# Reading an antibody interface with an HNH domain-containing protein

The target is an HNH domain-containing protein, possibly a single domain of it.

Target sequence: MPFASTTIRDRRRAEVRRRDGDAPCALQITADCQALGGEIDYDARPPHPRSFTVDHIVSSDEALRLGWSQAEADALDNCQAACRQCNRAKSSGAKPVDPIRVSYVNPRFI

The binder is an antibody Fv with a heavy chain (HC) and a light chain (LC).

Starting design: VH: QVQLVQSGAEVKKPGASVKVSCKASGYTFTDYDIHWVRQAPGQGLEWMGYIIPGTGDTKYNEKFRGKATMTSDTSASTAYMELSSLRSDDTAVYYCARSWDDYVYFDYWGQGTTVTVSS VL: DIVMTQSPSTLSASVGDRVTITCKASQDISNFLAWYQQKPGKAPKLLISDASTLQSGVPSRFSGSGSGTEFTLTISSLQPDDFATYFCQQEWDAPLTFGQGTKLEIK

Backbone model:
């Protein structure tokens, strides 16, 4: 599920980068991403596979099942940085090739 | 009904310029990127680059940097591509096509604009 | 640049045949592959995204498979409307690149 609007998505994108800096990809689903330590090229744009994207930590579909509004699903606390490749993989239901999360922790969750 | 309607065929002499338009309807123009793809006679498809209509930002295939200039007018829901310093090997059909976000495949295409460059 | 190589370049077949078109990438592109159909004088039409996801309105006789470097488009029972040129396209990295095309002709 996408954000409620492209305006909200773009705002969240700027806010995630401001909050977390140039943090690595929080998903690290693919072997390529894991091999690079979650590298995101924050200045690259699509179709670059390591382009910066914003992932819903709890997907919009799961948020709806949990009784969240769209605004709650799109809230900054539910947003994290992901590379394009991993965000696409998550959307298709892929699971990490190495299920051990890399050492990165979203610094704002603590 | 999503539509991309392109301007009509052009016949140009070498050294001239041409500006092809692509008018979008049936969707929010600034929610999608507009790509340009060319097809020379009897040839395959060649990606030229895209424009992000909301910001005006562009990304070019390096082969066409300096040859193509992509712009847009959000108030008219129209994307443009200008080709400069035309040569006979610029003769092709030029398509506009849209993509969404980081999904860079093209669900809707314009009908194509034939540009013919001959002396 | 990622080179997409299709085979065969031309395929002759009869109505009712099962046909398979292959697309090979010069590097691993995961499932970042789309298939298009193009008829003479017309723009390409998207058939399949993400290597295997059939687009709305595309007949179920079309299917796609593969990941990594090798991909196939299959038409299970060829119909007269299917005689066209088919292109694969990678969307892994810029520049976006297409295969050279496979022309499907009436035998």
């Amino acid at each position: 599920m996408p954000f409620a609007s492209t305006t909200i998505r773009d705002r969240r994108r700027a806010e995630v980068r401001r909050r977390d800096g140039d943090a690595p990809c929080a998903l690290q689903i693919t072997a390529d991403c894991q091999a690079l330590g979650g590298e995101i090229d924050y200045d690259a744009r699509p179709p670059h596979p390591r382009s910066f994207t914003v992932d819903h930590i709890v997907s919009s579909d799961e948020a709806l099942r949990l009784g969240w509004s769209q605004a709650e699903a799109d809230a900054l606390d539910n947003c994290q940085a992901a590379c394009r490749q991993c965000n696409r993989a998550k959307s298709s239901g892929a699971k990490p090739v190495d299920p051990i999360r890399v050492s990165y922790v979203n610094p704002r969750f603590i | 009904q999503v539509q991309l309607v392109q301007s009509g065929a052009e016949v140009k002499k070498p050294g001239a310029s041409v500006k092809v338009s692509c008018k979008a309807s049936g969707y929010t123009f600034t929610d999608y990127d507009i790509h340009w793809v060319r097809q020379a006679p009897g040839q395959g498809l060649e990606w030229m680059g895209y424009i992000i209509p909301g910001t005006g930002d562009t990304k070019y295939n390096e082969k066409f940097r300096g040859k193509a200039t992509m712009t847009s007018d959000t108030s008219a829901s129209t994307a443009y591509m200008e080709l400069s310093s035309l040569r006979s090997d610029d003769t092709a059909v030029y398509y506009c096509a849209r993509s969404w976000d980081d999904y860079v495949y093209f669900d809707y295409w314009g009908q194509g604009t034939t540009v013919t460059v001959s002396s | 640049d990622i080179v997409m190589t299709q085979s065969p370049s031309t395929l002759s077949a009869s109505v009712g045949d099962r046909v398979t078109i292959t697309c090979k990438a010069s590097q691993d592109i995961s499932n970042f592959l789309a298939w298009y159909q193009q008829k003479p004088g017309k723009a390409p039409k998207l058939l399949i995204s993400d290597a295997s996801t059939l687009q709305s309105g595309v007949p179920s006789r079309f299917s796609g498979s593969g990941s990594g470097t090798e991909f196939t488009l299959t038409i299970s029972s060829l119909q007269p409307d299917d005689f066209a040129t088919y292109f694969c396209q990678q969307e892994w990295d810029a520049p976006l690149t297409f295969g050279q095309g496979t022309k499907l002709e009436i035998k």

The site spans a helix bearing Thr6 and Arg9, a proline-rich loop from Arg45 to Pro49, and another helix bearing Arg84, Gln85 and Arg88. Binder residues are marked HC or LC, and unmarked residues are the target's. Numbering is sequential along each chain and follows no antibody scheme.

All structures and binding outcomes here are computed, with no experiment behind them. Each mutant is compared with the parent, the best design so far, and its substitutions carry forward only if it becomes the new parent.

## The Arg84 helix and its surroundings

Is HC Y103E with LC E91D neutral for predicted binding?

Result: No, it is detrimental. In the parent, HC Tyr103 rests against Arg88, while LC Glu91 forms salt bridges with Arg84 and Arg88. Removing the ring and shortening the acid may loosen this arrangement, but the mutant cannot be placed reliably enough to tell.

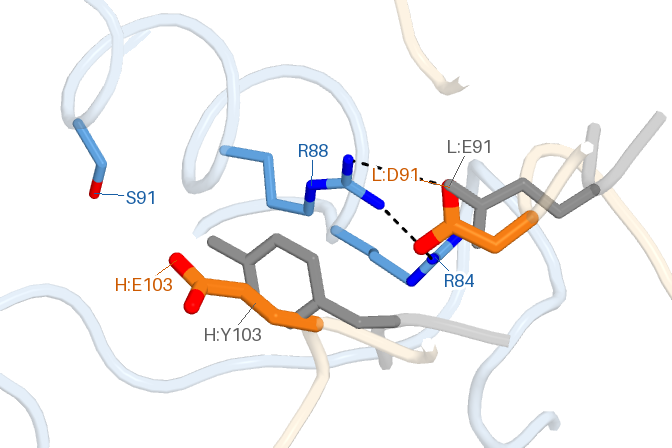
LC E91D and HC Y103E beside Arg84, Arg88 and Ser91, with old side chains gray, new ones orange and target residues blue. Here and below, any dashes link polar atoms that lie close in one sampled model; only those that persist from model to model count as bonds in the text.

Does the HC D31E, LC W92F mutant enhance predicted binding?

Result: Yes, it does, and it becomes the parent. HC Glu31 keeps the aspartate's contacts with Thr6 and adds a hydrogen bond to its backbone, plausibly through longer reach. LC Phe92, like the tryptophan, lies against Pro49 and Gln85 and bonds to Arg84 through its own backbone. HC Asp102 stops packing against Arg88. Either substitution could account for the gain.

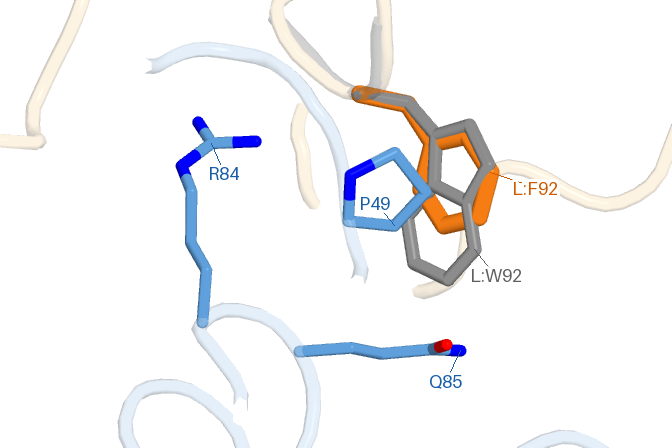
LC W92F with Pro49, Arg84 and Gln85, the earlier binder overlaid on the mutant's pose.

Would HC W100I with LC F32D be expected to mature affinity?

Result: No, predicted affinity erodes sharply. The parent's HC Trp100 touches Pro2, and LC Phe32 spreads across Arg84, Gln85 and Arg88. Aspartate matches the arginines in charge but probably cannot replace that broad surface. No dependable model of the mutant complex emerges to check this.

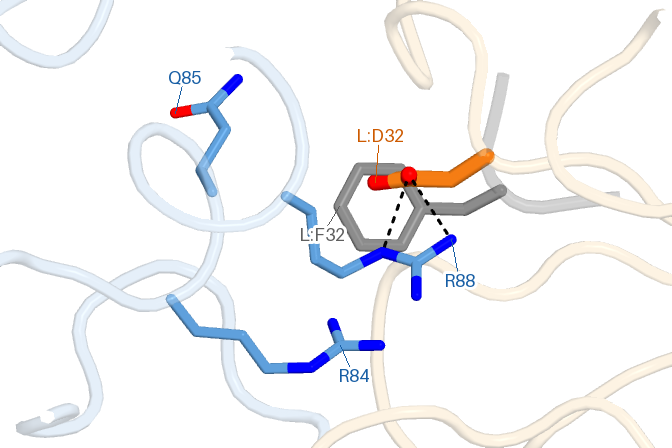
LC F32D beside Arg84, Gln85 and Arg88.

Is HC K59I with LC E91Y a neutral change in modelled binding?

Result: No, it is strongly detrimental. HC Lys59 only grazes Pro46 and Pro47, whereas isoleucine leans on Arg45, and the binder shifts. LC Tyr91 keeps the backbone hydrogen bond to Arg84 but loses both salt bridges, a likely cost beside two arginines.

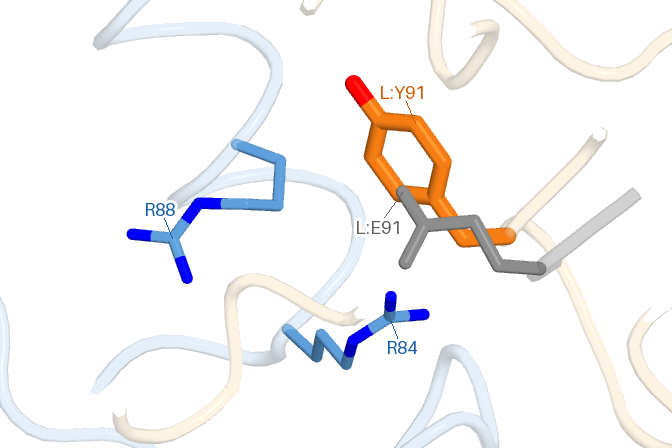
LC E91Y facing Arg84 and Arg88.

Does combining HC Y32A, HC Y50W and LC E91D enhance predicted binding?

Result: No, it greatly reduces it. In the parent, HC Tyr32 has no lasting target contact, HC Tyr50 hydrogen-bonds to the Pro46 backbone, and LC Glu91 pairs with Arg84 and Arg88. The bulkier tryptophan lacks tyrosine's hydroxyl, and alanine might undermine its own loop, but the mutant's placement is too uncertain to assign a cause.

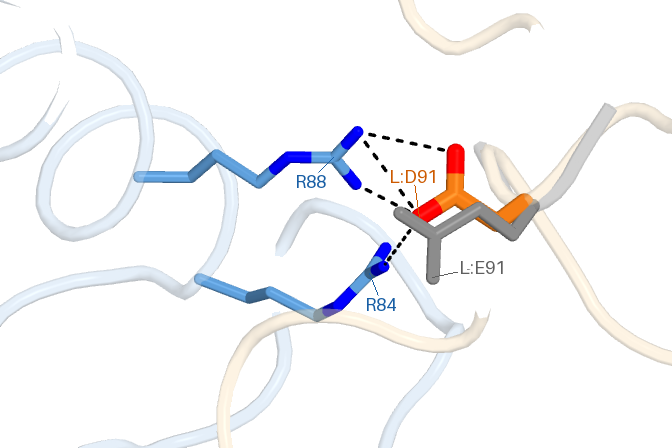
LC E91D next to Arg84 and Arg88.

## CDR-L3 and the edges of the site

Would HC G26K, HC Y27A and LC L96M be predicted to mature affinity?

Result: No, expected affinity falls steeply. Neither HC position steadily touches the target before or after, and LC Met96 meets Pro47 as leucine does. The binder moves, and HC Asp102 leaves Pro46. These contacts do not explain so large a loss, though an altered CDR-H1 shape might.

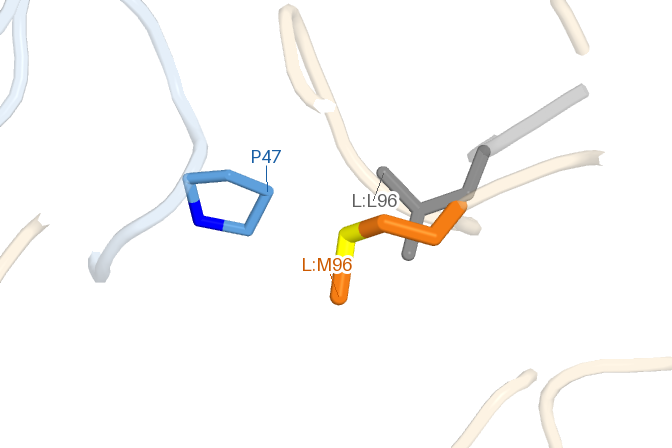
LC L96M beside Pro47.

Are LC F92M and LC A94Q together neutral for computed binding?

Result: No, they are highly detrimental. The parent's LC Phe92 covers Pro49 and Gln85, and LC Ala94 fits against Pro47. A flexible methionine and a larger, polar glutamine may suit these rigid prolines poorly, although the mutant has no trustworthy pose.

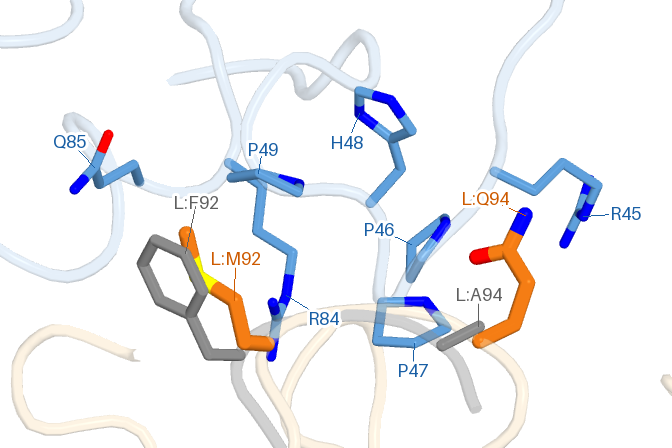
LC F92M and LC A94Q with Arg45 through Pro49, Arg84 and Gln85.

Does the HC E31D, LC E91D mutant enhance modelled binding?

Result: No, it reduces it. Both acids shorten by one carbon. HC Asp31 still contacts Thr6 but loses the bond to its backbone, while LC Asp91 keeps both salt bridges in a shifted pose. Charge is unchanged, so reach may be what matters.

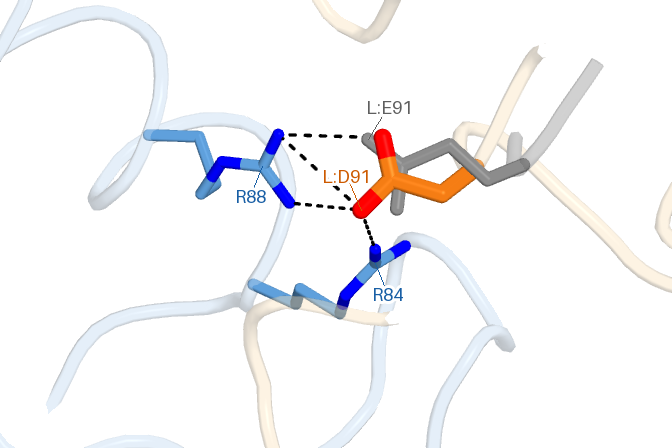
LC E91D with Arg84 and Arg88.

Would HC W100D with LC F92W count as affinity-maturing in the predictions?

Result: No, computed affinity erodes badly. HC Asp100 gives up the tryptophan's contact with Pro2, while LC Trp92 keeps the phenylalanine's contacts. The binder repositions: HC Asp33 and HC Asp101 pair with Arg45, and HC Asp102 stops packing against Pro46 and Arg84. A third consecutive aspartate may push CDR-H3 into a poorer arrangement.

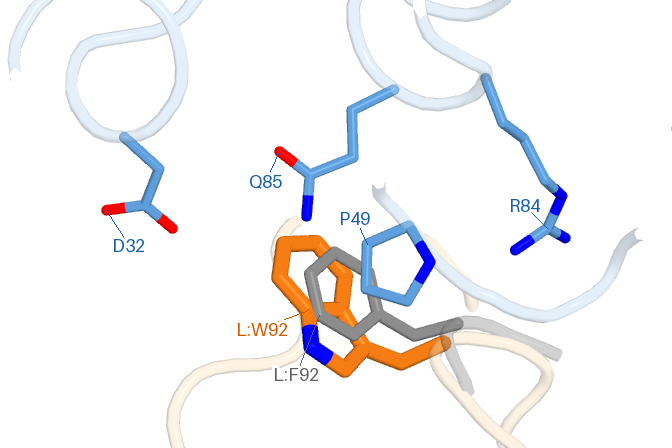
LC F92W among the target's Asp32, Pro49, Arg84 and Gln85.

## From the Thr6 helix across the proline-rich loop

Is the combination of HC D33W, HC D101Y and LC E91D neutral for predicted binding?

Result: No, it is beneficial, and this mutant becomes the parent. HC Trp33 reaches Pro46, where aspartate has no stable contact. HC Tyr101 gives up a salt bridge with Arg9 but lies against both Thr6 and Arg9. LC Asp91 retains its salt bridges, and HC Asp102 gains one with Arg84 as the pose adjusts. Since LC E91D also appears in poorer mutants, the new rings are the likelier contributors, though neither is tested alone.

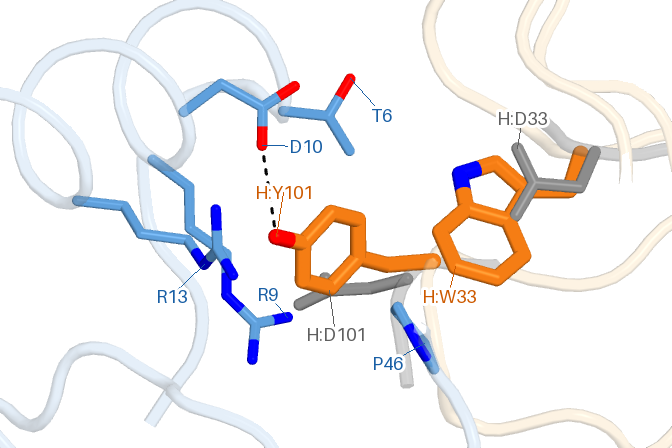
HC D101Y and HC D33W with Thr6, Arg9, Asp10, Arg13 and Pro46.

Does the HC E31N, HC D102Y, LC D91W mutant enhance computed binding?

Result: No, it reduces it severely. The parent's HC Glu31 touches Ser5 and Thr6, HC Asp102 pairs with Arg9 and Arg84, and LC Asp91 pairs with Arg84 and Arg88. The mutant finds no convincing placement, plausibly because it removes acids from a positively charged site and adds bulk.

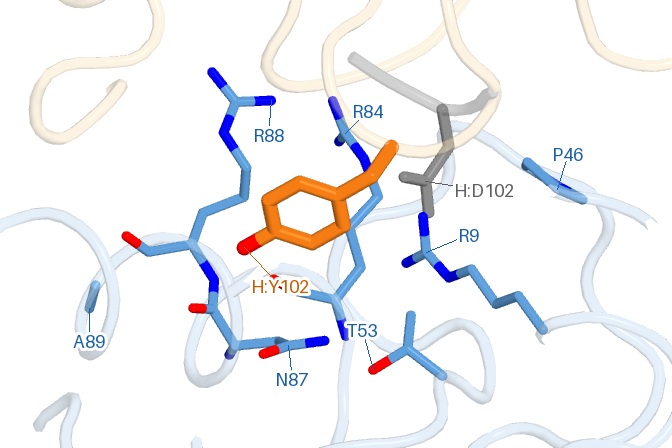
HC D102Y, overlaid on the parent's pose, with Arg9, Pro46, Thr53, Arg84 and Arg88.

Would HC T30W, HC W33L and HC T58Y be expected to mature affinity?

Result: No, predicted affinity drops markedly. The backbone hydrogen bonds from HC Thr30 to Thr6 and from HC Thr58 to Arg45 disappear, and HC Trp30 merely brushes Thr6. HC Leu33 loses the contact with Pro46, perhaps for lack of a broad ring. In the shifted pose, HC Asp102 also loses its salt bridge with Arg84.

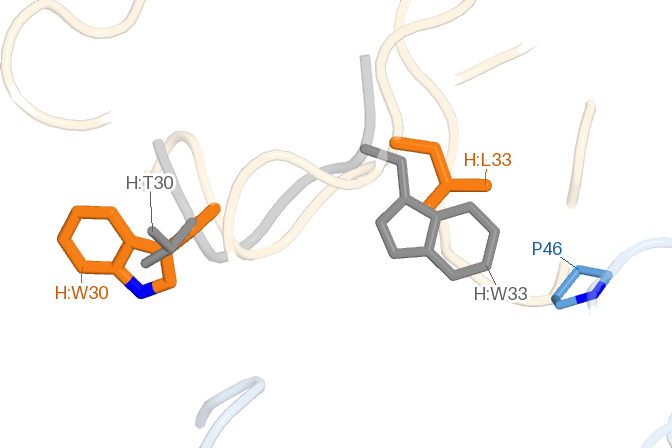
HC T30W and HC W33L, shown with Pro46.

Are LC N31Y, LC D93Q and LC A94L neutral as far as modelled binding goes?

Result: No, they are very detrimental. In the parent, LC Asn31 hardly reaches Ser92, LC Asp93 rests on Pro49, and LC Ala94 sits against Pro47. All three replacements are larger, so crowding is possible, but there is no reliable pose to confirm it.

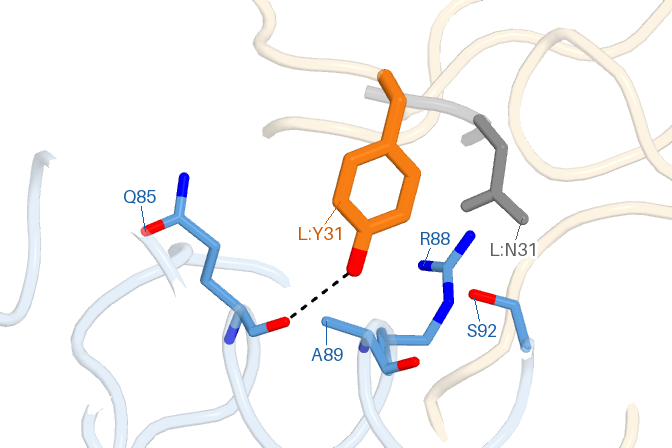
LC N31Y near Gln85, Arg88, Ala89 and Ser92.

Does HC Y50L with HC T58S enhance predicted binding?

Result: No, it greatly reduces it. HC Tyr50 packs against Pro46 and hydrogen-bonds to its backbone; leucine, lacking both ring and hydroxyl, does neither. HC Ser58 loses threonine's backbone bond to Arg45, and the binder shifts. Together these changes probably loosen the hold on the loop.

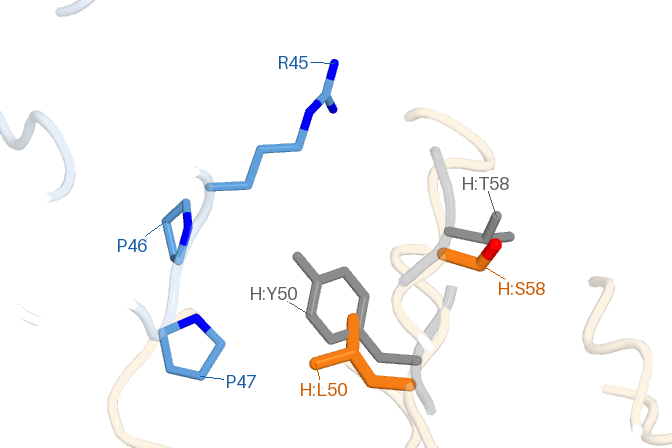
HC Y50L and HC T58S beside Arg45, Pro46 and Pro47.

## CDR-H3 and the neighboring loops

Would HC E31D, HC Y101D and HC Y103L be predicted to mature affinity?

Result: No, modelled affinity erodes. HC Asp31 loses contact with Ser5 and the bond to the Thr6 backbone. HC Asp101 regains the Arg9 salt bridge but sacrifices tyrosine's packing, while HC Leu103 still meets Arg88. HC Trp100 also leaves Pro2. The restored charge pair apparently cannot offset these losses.

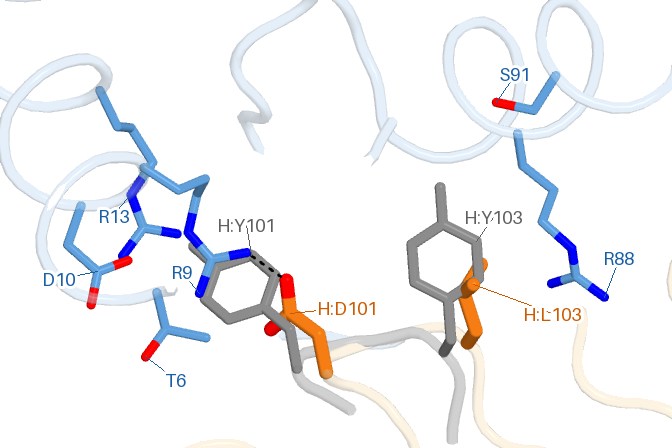
HC Y103L and HC Y101D with Thr6, Arg9, Asp10, Arg13, Arg88 and Ser91.

Is HC V104F with LC S30D neutral for computed binding?

Result: No, it is beneficial, making this mutant the parent. Where valine touches only Pro47, HC Phe104 reaches Pro46, Pro47 and Arg84. LC Asp30 packs against Gln85 and hydrogen-bonds to it, whereas serine has no lasting contact. Either the larger ring or the new polar contact may outweigh the loss of the salt bridge between HC Asp102 and Arg84.

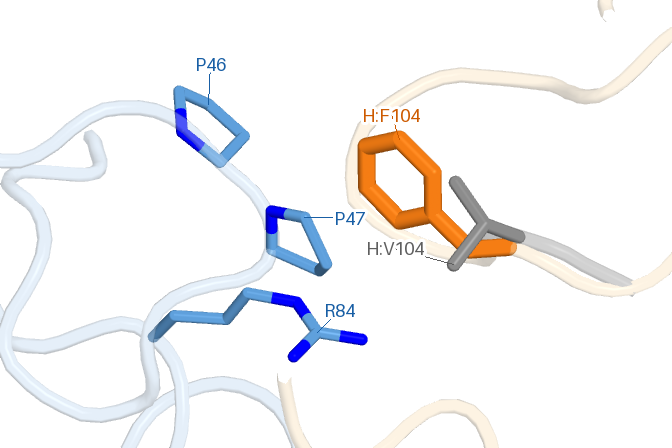
HC V104F with Pro46, Pro47 and Arg84.

Does the HC T58P, HC W100S mutant enhance modelled binding?

Result: Yes, it does, and it takes over as parent. HC Pro58 keeps the backbone bond to Arg45 and may stiffen its own segment. HC Ser100 gives up Pro2, so that contact appears dispensable here. HC Asp102 trades its salt bridge with Arg9 for one with Arg84. The contacts alone do not clearly explain the gain.

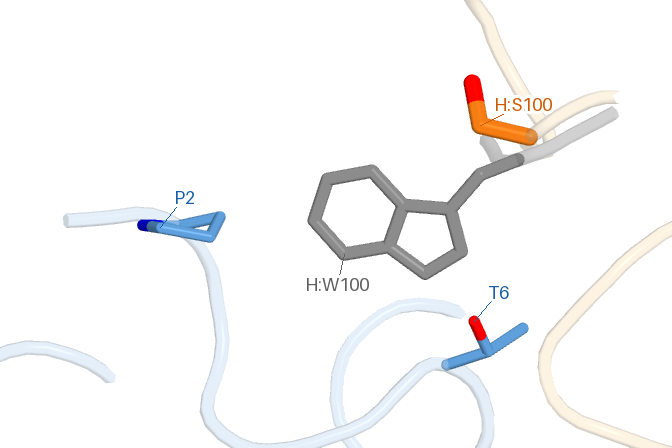
HC W100S, shown with Pro2 and Thr6.

Would HC F104Y with LC L96Y be expected to mature affinity?

Result: No, predicted affinity erodes sharply. HC Phe104 and LC Leu96 both press on Pro47 in the parent, and the phenylalanine also covers Pro46. Two hydroxyls and added bulk may fit this nonpolar patch poorly, though the mutant's pose remains unresolved.

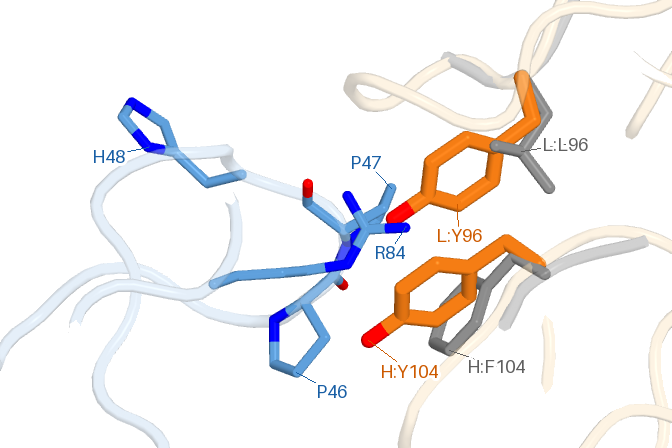
HC F104Y and LC L96Y, overlaid on the parent's pose, with Pro46, Pro47, His48 and Arg84.

## The whole interface

The best design overall is the mutant that adds HC T58P and HC W100S. It inherits HC D31E, D33W, D101Y and V104F, along with LC S30D, E91D and W92F. Its interface is modelled with confidence, and its predicted binding is far better than the starting design's.

Final design: VH: QVQLVQSGAEVKKPGASVKVSCKASGYTFTEYWIHWVRQAPGQGLEWMGYIIPGTGDPKYNEKFRGKATMTSDTSASTAYMELSSLRSDDTAVYYCARSSYDYFYFDYWGQGTTVTVSS VL: DIVMTQSPSTLSASVGDRVTITCKASQDIDNFLAWYQQKPGKAPKLLISDASTLQSGVPSRFSGSGSGTEFTLTISSLQPDDFATYFCQQDFDAPLTFGQGTKLEIK

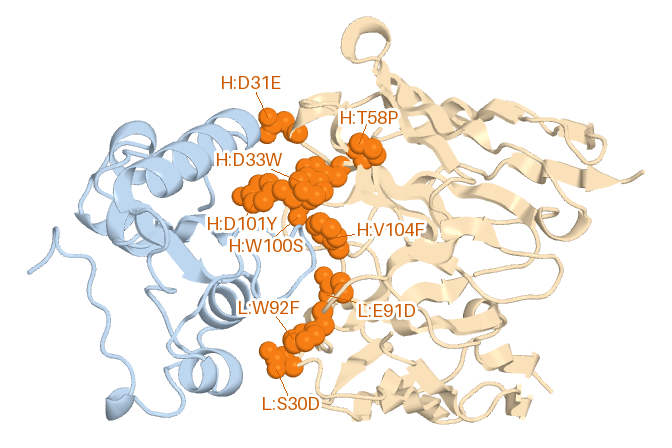
The final complex, with the target pale blue, the binder pale orange and side chains that differ from the start as orange spheres.

Because substitutions always come in groups, preferences at single positions are inferences. Around Arg84 and Arg88, the predictions favor acids flanked by rings: LC Asp50, LC Asp91 (or glutamate) and HC Asp102 supply salt bridges, while LC Phe32 and HC Tyr103 supply packing. LC Asp30 adds a hydrogen bond to Gln85, though it sits close to the like-charged Asp32 of the target.

At the proline-rich loop, the predictions favor aromatic surfaces from HC Trp33, HC Tyr50, HC Phe104 and LC Phe92, smaller nonpolar side chains at LC Ala94 and LC Leu96, and a backbone bond from HC Pro58 to Arg45. Near Thr6 and Arg9, they favor the reach of HC Glu31 and the ring of HC Tyr101. A small serine serves at HC position 100.

The predictions disfavor combinations that replace the central acids with aromatics, strip rings from the packing positions, enlarge LC Ala94, put tyrosines on both sides of Pro47, add an acid at HC position 100, or disturb HC Gly26 and HC Tyr27.